User: The target is a bacteriocin immunity protein from Lactococcus sp. S-13.

Target sequence: MKEEFSMGIFSPSAANFNVGETALLEQLINLILNPETTKDERAALTTAKKALEQKTSVAKVVNDLLNELMLAAVGLKMSPEMKSFYSKLYNNRSALKALETGAAGSTLLFSLFG

Starting antibody Fv, numbered sequentially along each chain: VH: EVQLVQSGGGLVKPGGSLRLSCAASGITFRVLRMSWVRQAPGKGLEWVSVIYKGGYTYYADSVKGRFTISRDNSKNTLYLQMNSLRAEDTAVYYCARRYYDSESDSNSYYWGQGTLVTVSS VL: DIQMTQSPSSLSASVGDRVTITCRASQSIGSYLNWYQQKPGKAPKLLIYAASRLQSGVPSRFSGSGSETEFTLTISSLHPDDFATYYCQQYNSGRLYTFGQGTKVEIK

Folding the sequences together gives this model.
């Protein structure tokens, strides 16, 4: 992820992550850089990171990511880090969907990953 | 090229206050997360405080209620306001930030040069 | 809170020696561990991230291994430039990342 200086006219969307989105982005980066993350898992994580950077809603990013990670894990065991990440998203998916645009959604993300 | 230049340290009596500054230069990008780290003489490194883009802050228990982290984006400057200083706050204070380059999948940390704070009668 | 414990606290070694430093986490941190080198009067320098990935520009004589709770930094053949203090640091959880207490590597 490349950090960008926001001046309103220059890449303002890349500069406007709330604290929950920031925590999720950091976790995505940590998993992408983890040597135990498989090639298929890394592809799914990279897609999710790019979507979030382009301001796709958290609910859609989480839903798509969970589906892609489930497909990537067929026949292979997830690392402990990946299992923990997957479980946090999966167990909270309905709450994240219900709260996605509000401060409560950001607070939930931060509590899970911050 | 990123540089973090620190200022604001010095000698202060217990109960006093200081404000540390950390100015970023050579960069046109905002950081997502910035931190203060301290190192007491002859001791190890300790994360003190963090500020996220969007203003959320978090503190080590040892400084909570006494220290305040803040940032001024127009000056590219991070601050640490230290109040009710104690002898155990004596340390070199560093600012630090993480940088991830998605094009190269590279990870790095930028550190300031350190600022000494001495709290002594 | 995740506590990080390094061993040994200090060691003496000669140029050319193999040096091994161990870091233990109080709970699993996966592979989310950094190793730093620090020389007197200088800021820490990142050597290794994600437990085993060598930072750009760091000599290949440095290597990291381990996962979960036990981690090792190895210097395969000690150079004069390697006399420093080394810190492990977790970034798995706790909004503040915690450091080990450090290992001082001294010339014998």
């Amino acid at each position: 992820m490349k950090e960008e200086f926001s001046m309103g006219i220059f890449s303002p969307s890349a500069a406007n992550f709330n604290v929950g989105e920031t925590a999720l982005l950091e976790q995505l980066i940590n998993l992408i850089l983890n040597p135990e993350t498989t090639k298929d898992e890394r592809a799914a994580l990279t897609t999710a990171k790019k979507a979030l950077e382009q301001k796709t809603s958290v609910a859609k990013v989480v839903n798509d990511l969970l589906n892609e990670l489930m497909l990537a894990a067929v026949g292979l065991k997830m690392s402990p880090e990946m299992k923990s990440f997957y479980s946090k998203l999966y167990n909270n998916r309905s709450a994240l969907k219900a709260l996605e645009t509000g401060a409560a959604g950001s607070t939930l993300l931060f509590s899970l990953f911050g | 090229e990123v540089q973090l230049v620190q200022s604001g340290g010095g000698l202060v009596k217990p109960g006093g206050s200081l404000r540390l500054s950390c100015a970023a230069s050579g960069i046109t990008f905002r950081v997502l997360r910035m931190s203060w780290v301290r190192q007491a003489p002859g001791k190890g490194l300790e994360w003190v405080s963090v500020i996220y883009k969007g203003g959320y802050t978090y503190y080590a228990d040892s400084v909570k209620g006494r220290f305040t982290i803040s940032r001024d984006n127009s000056k590219n400057t991070l601050y640490l306001q230290m109040n009710s200083l104690r002898a155990e706050d004596t340390a070199v204070y560093y600012c630090a930030r993480r940088y991830y380059d998605s094009e190269s999948d590279s990870n790095s940390y930028y550190w300031g040069q350190g600022t000494l704070v001495t709290v002594s009668s | 809170d995740i506590q990080m414990t390094q061993s040994p606290s200090s060691l003496s070694a000669s140029v050319g020696d193999r040096v091994t430093i161990t870091c233990r986490a109080s709970q699993s941190i996966g592979s989310y561990l950094n190793w730093y080198q620090q020389k007197p009067g200088k800021a820490p320098k990142l050597l290794i991230y994600a437990a085993s990935r060598l930072q750009s520009g760091v000599p290949s004589r440095f290597s990291g291994s381990g996962s979960e709770t036990e981690f090792t930094l190895t210097i395969s053949s000690l150079h004069p430039d390697d006399f420093a203090t080394y810190y492990c640091q977790q970034y798995n959880s706790g909004r503040l990342y915690t450091f080990g207490q450090g290992t001082k590597v001294e010339i014998k």

All structures and binding outcomes here are computed predictions, not measurements.

The first round is H:Y100M/L:G30T, where H: and L: mark the heavy and light chains and target residues take no prefix. How does it fare?

Advisor: It ranks lower than the start, which remains the parent. H:Y100 in CDR-H3 lies against I29, L33 and K49, while L:G30 in CDR-L1 only grazes E81. Methionine may cover that largely hydrophobic patch less well than a ring, but the variant has no reliable pose, and either replacement could be responsible.

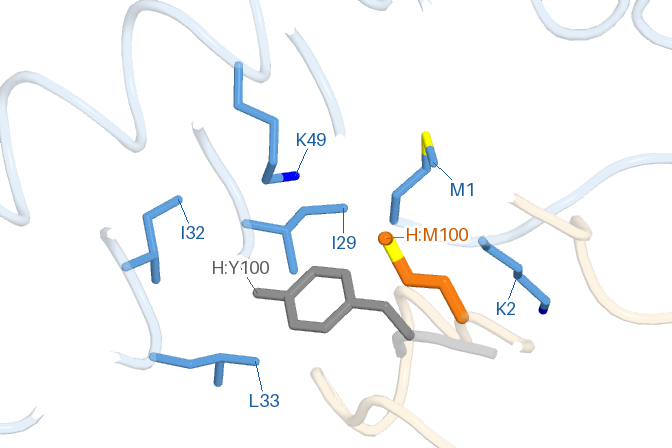
H:Y100M is overlaid on the parent's pose near I29, L33 and K49, with the old side chain gray, the new one orange and target residues blue. Dashes in these pictures mark polar contacts in a single prediction; a bond that most other predictions lack is treated as absent in the text.

User: What about H:M34E/H:K53L?

Advisor: This is a predicted gain, and both replacements carry forward. In CDR-H2, H:K53 only brushes A15, F17 and T22, whereas leucine settles against F17, plausibly a better partner for that nonpolar ring. Neither residue at H:34 makes steady target contact, though an indirect effect is possible. The binder shifts, moving H:Y100 from L33 and K49 toward L25.

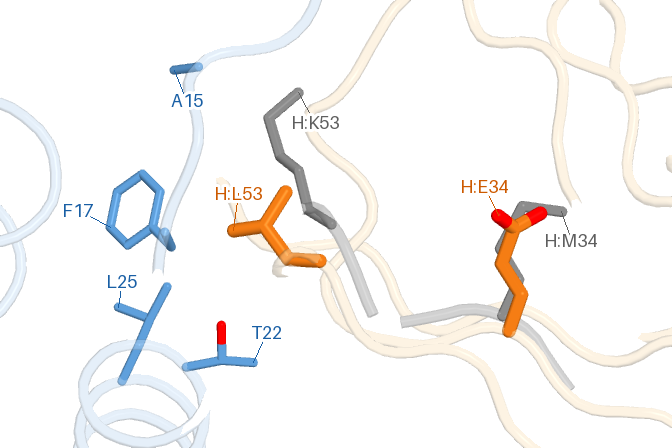
H:M34E/H:K53L is shown near A15, F17, T22 and L25, with the old binder overlaid on the new pose.

User: And H:G55N/L:R53N/L:G94N?

Advisor: The set is predicted to destabilize the complex. L:R53 in CDR-L2 hydrogen-bonds to the L33 backbone, which a shorter asparagine may not reach. H:G55 has no steady contact, and L:G94 skims E26, F113 and G114. With the variant's placement uncertain, the cause stays open.

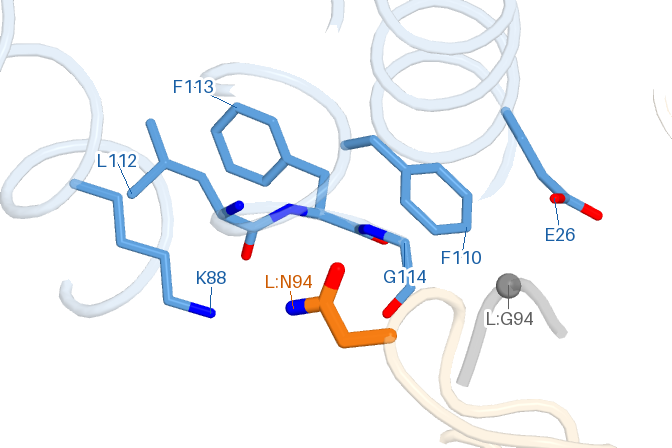
L:G94N is overlaid on the parent's pose near E26, F110, F113 and G114.

User: What does H:R98L/H:D105N do?

Advisor: It brings a large predicted loss, with no dependable pose. In CDR-H3, H:R98 forms a salt bridge with E26 and a hydrogen bond to N30, and a leucine side chain can supply neither. That seems the likelier cause, since H:D105 hardly meets L33.

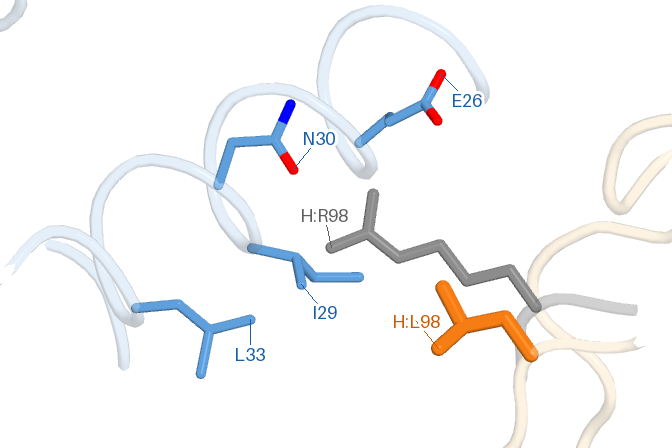
H:R98L is overlaid on the parent's pose beside E26, I29, N30 and L33.

User: How about H:G54I/H:Y100R?

Advisor: The pair ranks far lower and cannot be placed with confidence. H:Y100 rests on L25, I29 and E53, and although arginine could pair with E53, it probably suits the aliphatic residues poorly. Isoleucine also adds branched bulk where H:G54 passes F17 and T22.

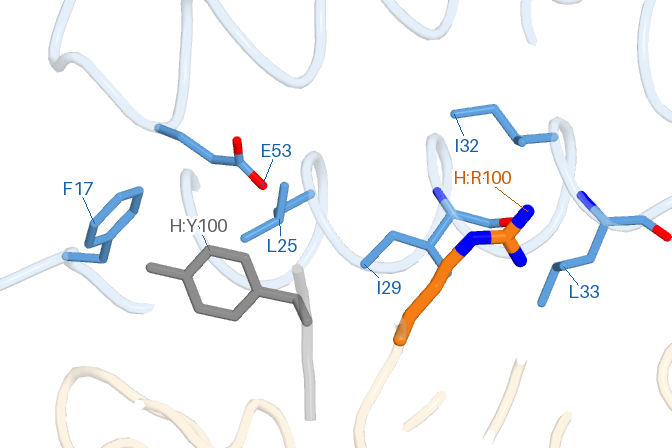
H:Y100R is overlaid on the parent's pose near L25, I29 and E53.

User: What happens with H:R30W/H:L32Y in CDR-H1?

Advisor: A predicted loss, despite new contacts. H:R30 has no steady partner, while tryptophan reaches P12, F17 and E53. Tyrosine at H:32 keeps leucine's contacts with L25 and I29, gives up E26 and hydrogen-bonds to E53. The pose shifts, returning H:Y100 from L25 to L33 and K49. These contacts do not clearly explain the loss.

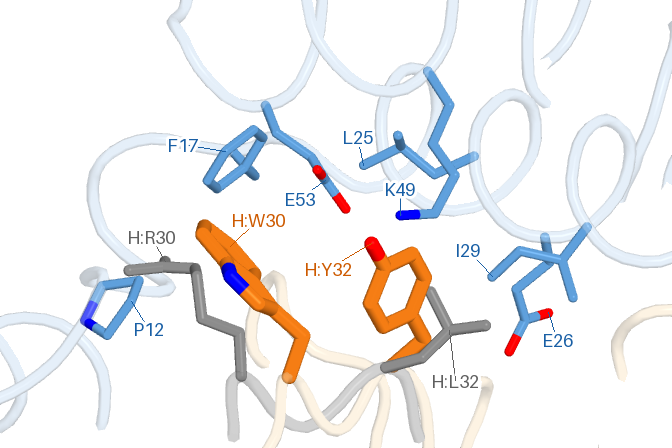
H:R30W/H:L32Y is shown with P12, F17, L25, I29 and E53.

User: And H:Y58N/L:G30F?

Advisor: This pair is predicted to stabilize the complex and gives the new parent. Where glycine scarcely reaches E81, L:F30 lies against P80 and E81, and aromatic rings often stack well on proline. That may outweigh the F110 contact lost at H:58 in CDR-H2, though the replacements are not tested separately. As the binder shifts, H:L32 gains T22 and H:Y100 trades L25 for L33 and K49.

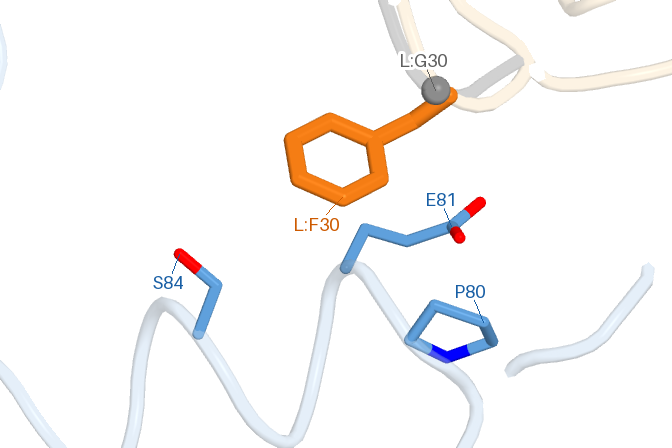
L:G30F is shown beside P80, E81 and S84.

User: What about H:G54S/L:Y91Q?

Advisor: It ranks lower. Serine turns H:G54's glancing contacts into packing on N18 and V19. In CDR-L3, L:Y91's packing on N30 gives way to a backbone hydrogen bond. Neighboring residues gain hydrogen bonds to E26 and Q27, but H:Y52 and L:R95 lose F110, and L:Y49 loses L33. The new polar contacts may not repay that lost hydrophobic cover.

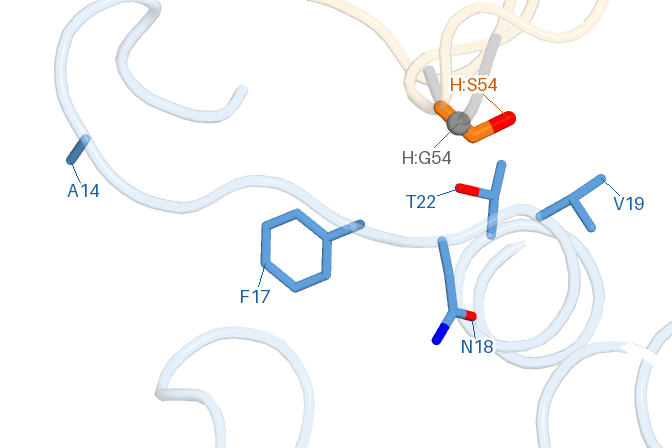
H:G54S is shown near F17, N18, V19 and T22.

User: How does H:L32Q/H:R33Q/H:L53V do?

Advisor: The predicted loss is large, and no trustworthy pose emerges. H:L32 nestles against M7, T22, L25 and E26, H:R33 forms a salt bridge with E26, and H:L53 contacts F17. The replacements respectively add polarity, remove the charge and shorten the reach, so each could contribute.

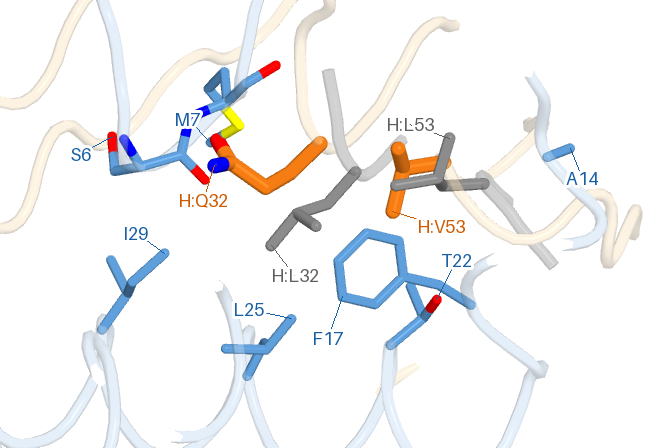
H:L32Q and H:L53V are overlaid on the parent's pose near M7, F17, T22 and L25.

User: And H:R30L/H:R33T?

Advisor: These are predicted to destabilize the complex. H:30 trades P12 for L25, while threonine at H:33 loses the E26 salt bridge, a plausible cost. H:L32 also slides from T22, L25 and E26 onto I29, and L:E68 comes near the like-charged E81.

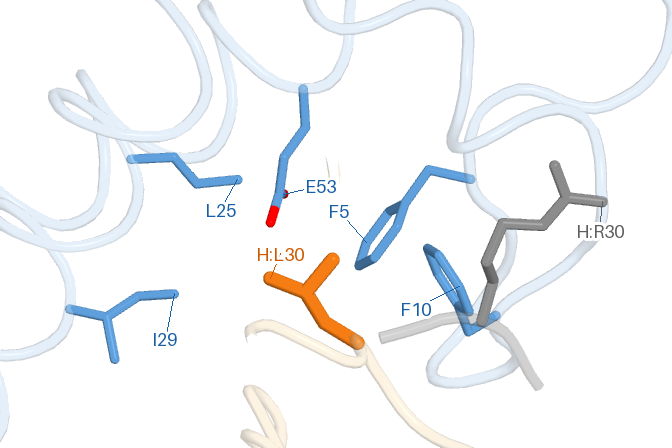
H:R30L is shown near F5, F10, L25 and I29, with the old binder overlaid on the new pose.

User: What comes of H:G54Y/H:Y100E?

Advisor: The variant ranks far lower. H:Y54 reaches F17 and L25, but in the shifted pose H:L53 loses F17 and H:L32 loses T22. H:E100 keeps I29 and forms a salt bridge with K49, yet leaves L33 and sits near the negative E53. Both displaced packing and an acid on a hydrophobic patch could be costly.

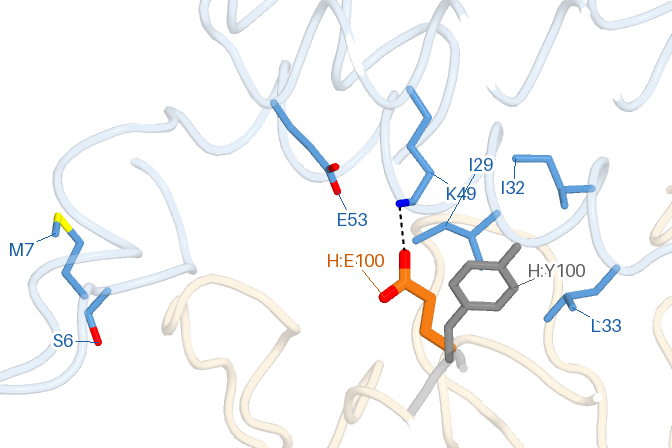
H:Y100E is shown with I29, L33, K49 and E53.

User: What about H:G55D/H:S106F?

Advisor: The predicted ranking is essentially unchanged, so the parent stays. H:G55 only skims V19, and H:S106 likewise L33. Neither new side chain holds a target contact, which suggests these positions are peripheral. The pose shifts, with H:L32 exchanging T22, L25 and E26 for I29 at no evident net cost.

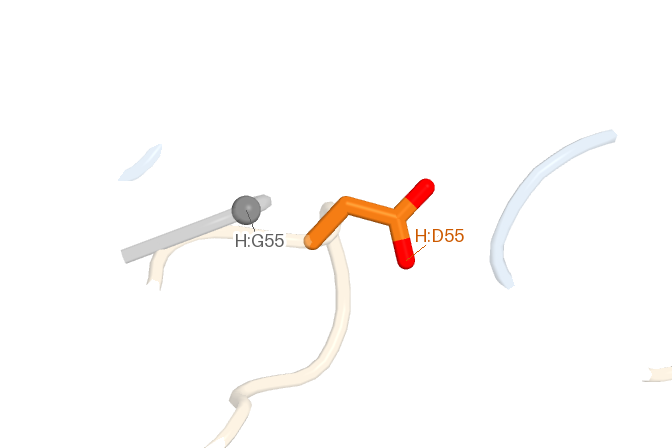
H:G55D is shown, with no target residue close enough to draw.

User: And H:Y56S/H:S102D/L:G94Y?

Advisor: The combination ranks higher and becomes the parent. L:G94 merely grazes E26 and G114, whereas tyrosine packs against T22, A23, E26 and F110, hydrogen-bonds to T22 and makes a backbone-to-backbone hydrogen bond with F113. A ring with a polar tip seems suited to this mixed surface. H:S56 keeps V19 but releases F110. H:D102 turns a faint K49 contact into a salt bridge, albeit near E53. In the shifted pose, H:R30 pairs with E53 and H:L32 moves onto I29. No replacement can take sole credit.

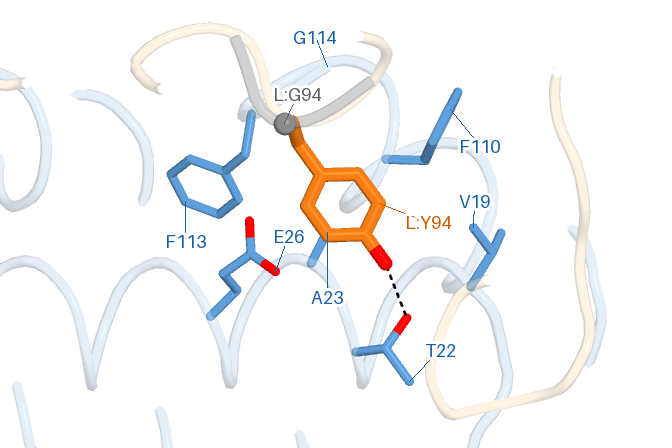
L:G94Y is shown among T22, A23, E26, F110 and F113.

User: What does L:Y91F/L:Y97F do?

Advisor: Removing these CDR-L3 hydroxyls produces a large predicted loss. L:F91 still rests on N30, but L:F97 cannot make tyrosine's hydrogen bond to E26, making it the likelier cause. Elsewhere, L:Y94 gains G114, while packing is lost between H:R30 and E53, H:L53 and T22, and H:D105 and I32.

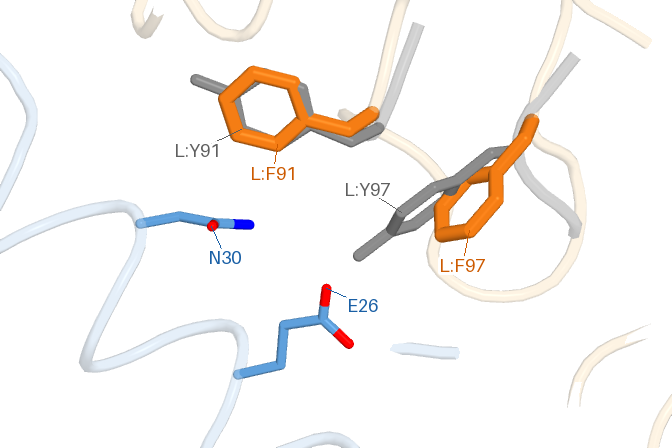
L:Y91F/L:Y97F is shown beside E26 and N30.

User: How about H:G54S/H:N107E/H:Y109W?

Advisor: This is predicted to destabilize the complex. H:S54 again contacts N18 and V19, where glycine lightly touches A15, F17 and T22. In CDR-H3, H:E107 keeps asparagine's contact with L33, and H:109 has no steady partner either way. Charge beside a leucine may be unfavorable, but the contacts offer no clear explanation.

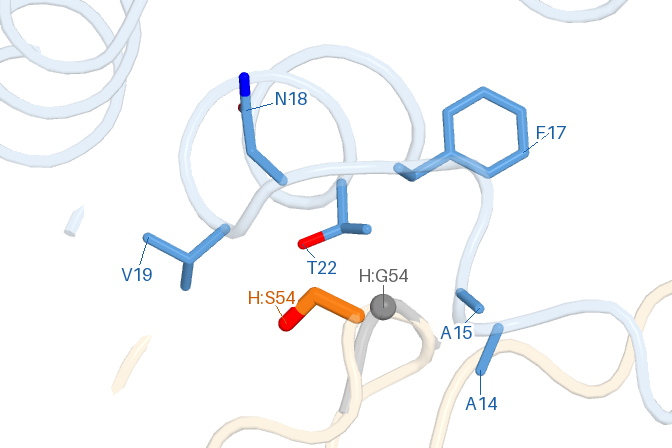
H:G54S is shown near A15, F17, N18, V19 and T22.

User: Which design is best overall, and what does this target want?

Advisor: The best carries H:M34E/H:K53L/H:Y56S/H:Y58N/H:S102D/L:G30F/L:G94Y. It ranks far higher than the start, and its predicted interface is moderately confident.

Final sequence: VH: EVQLVQSGGGLVKPGGSLRLSCAASGITFRVLRESWVRQAPGKGLEWVSVIYLGGSTNYADSVKGRFTISRDNSKNTLYLQMNSLRAEDTAVYYCARRYYDDESDSNSYYWGQGTLVTVSS VL: DIQMTQSPSSLSASVGDRVTITCRASQSIFSYLNWYQQKPGKAPKLLIYAASRLQSGVPSRFSGSGSETEFTLTISSLHPDDFATYYCQQYNSYRLYTFGQGTKVEIK

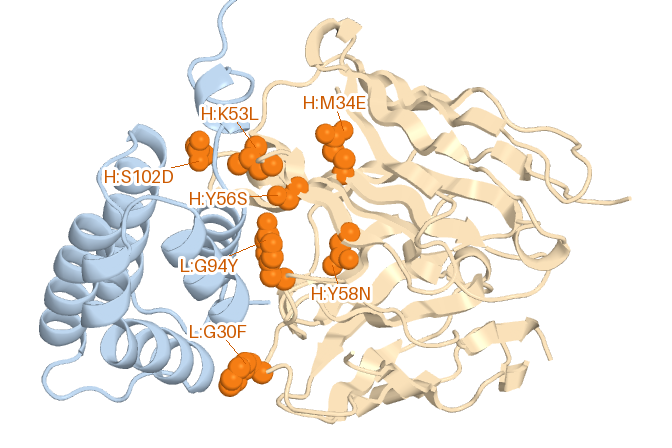
The whole final complex shows the target in pale blue, the binder in pale orange and side chains that differ from the start as orange spheres.

The predictions favor surrounding the target's E26 with positive charges and hydrogen-bond donors: arginines at H:33 and H:98 and a tyrosine at L:97. Every variant replacing one of them ranks lower. Neighboring N30 is held by H:R98, L:Y32 and L:Y91.

Around that polar center, they favor nonpolar or aromatic cover: H:Y100 on I29, L33 and K49, H:L32 on I29, H:L53 on F17, L:F30 on P80 and E81, and L:Y94 between T22 and F110. At the edge, H:D102 pairs with K49 and H:R30 with E53.

They disfavor losing E26's partners, putting methionine or a charge at H:100, and enlarging H:G54, even when new contacts appear. Since every round combines replacements, these preferences for individual positions remain inferences.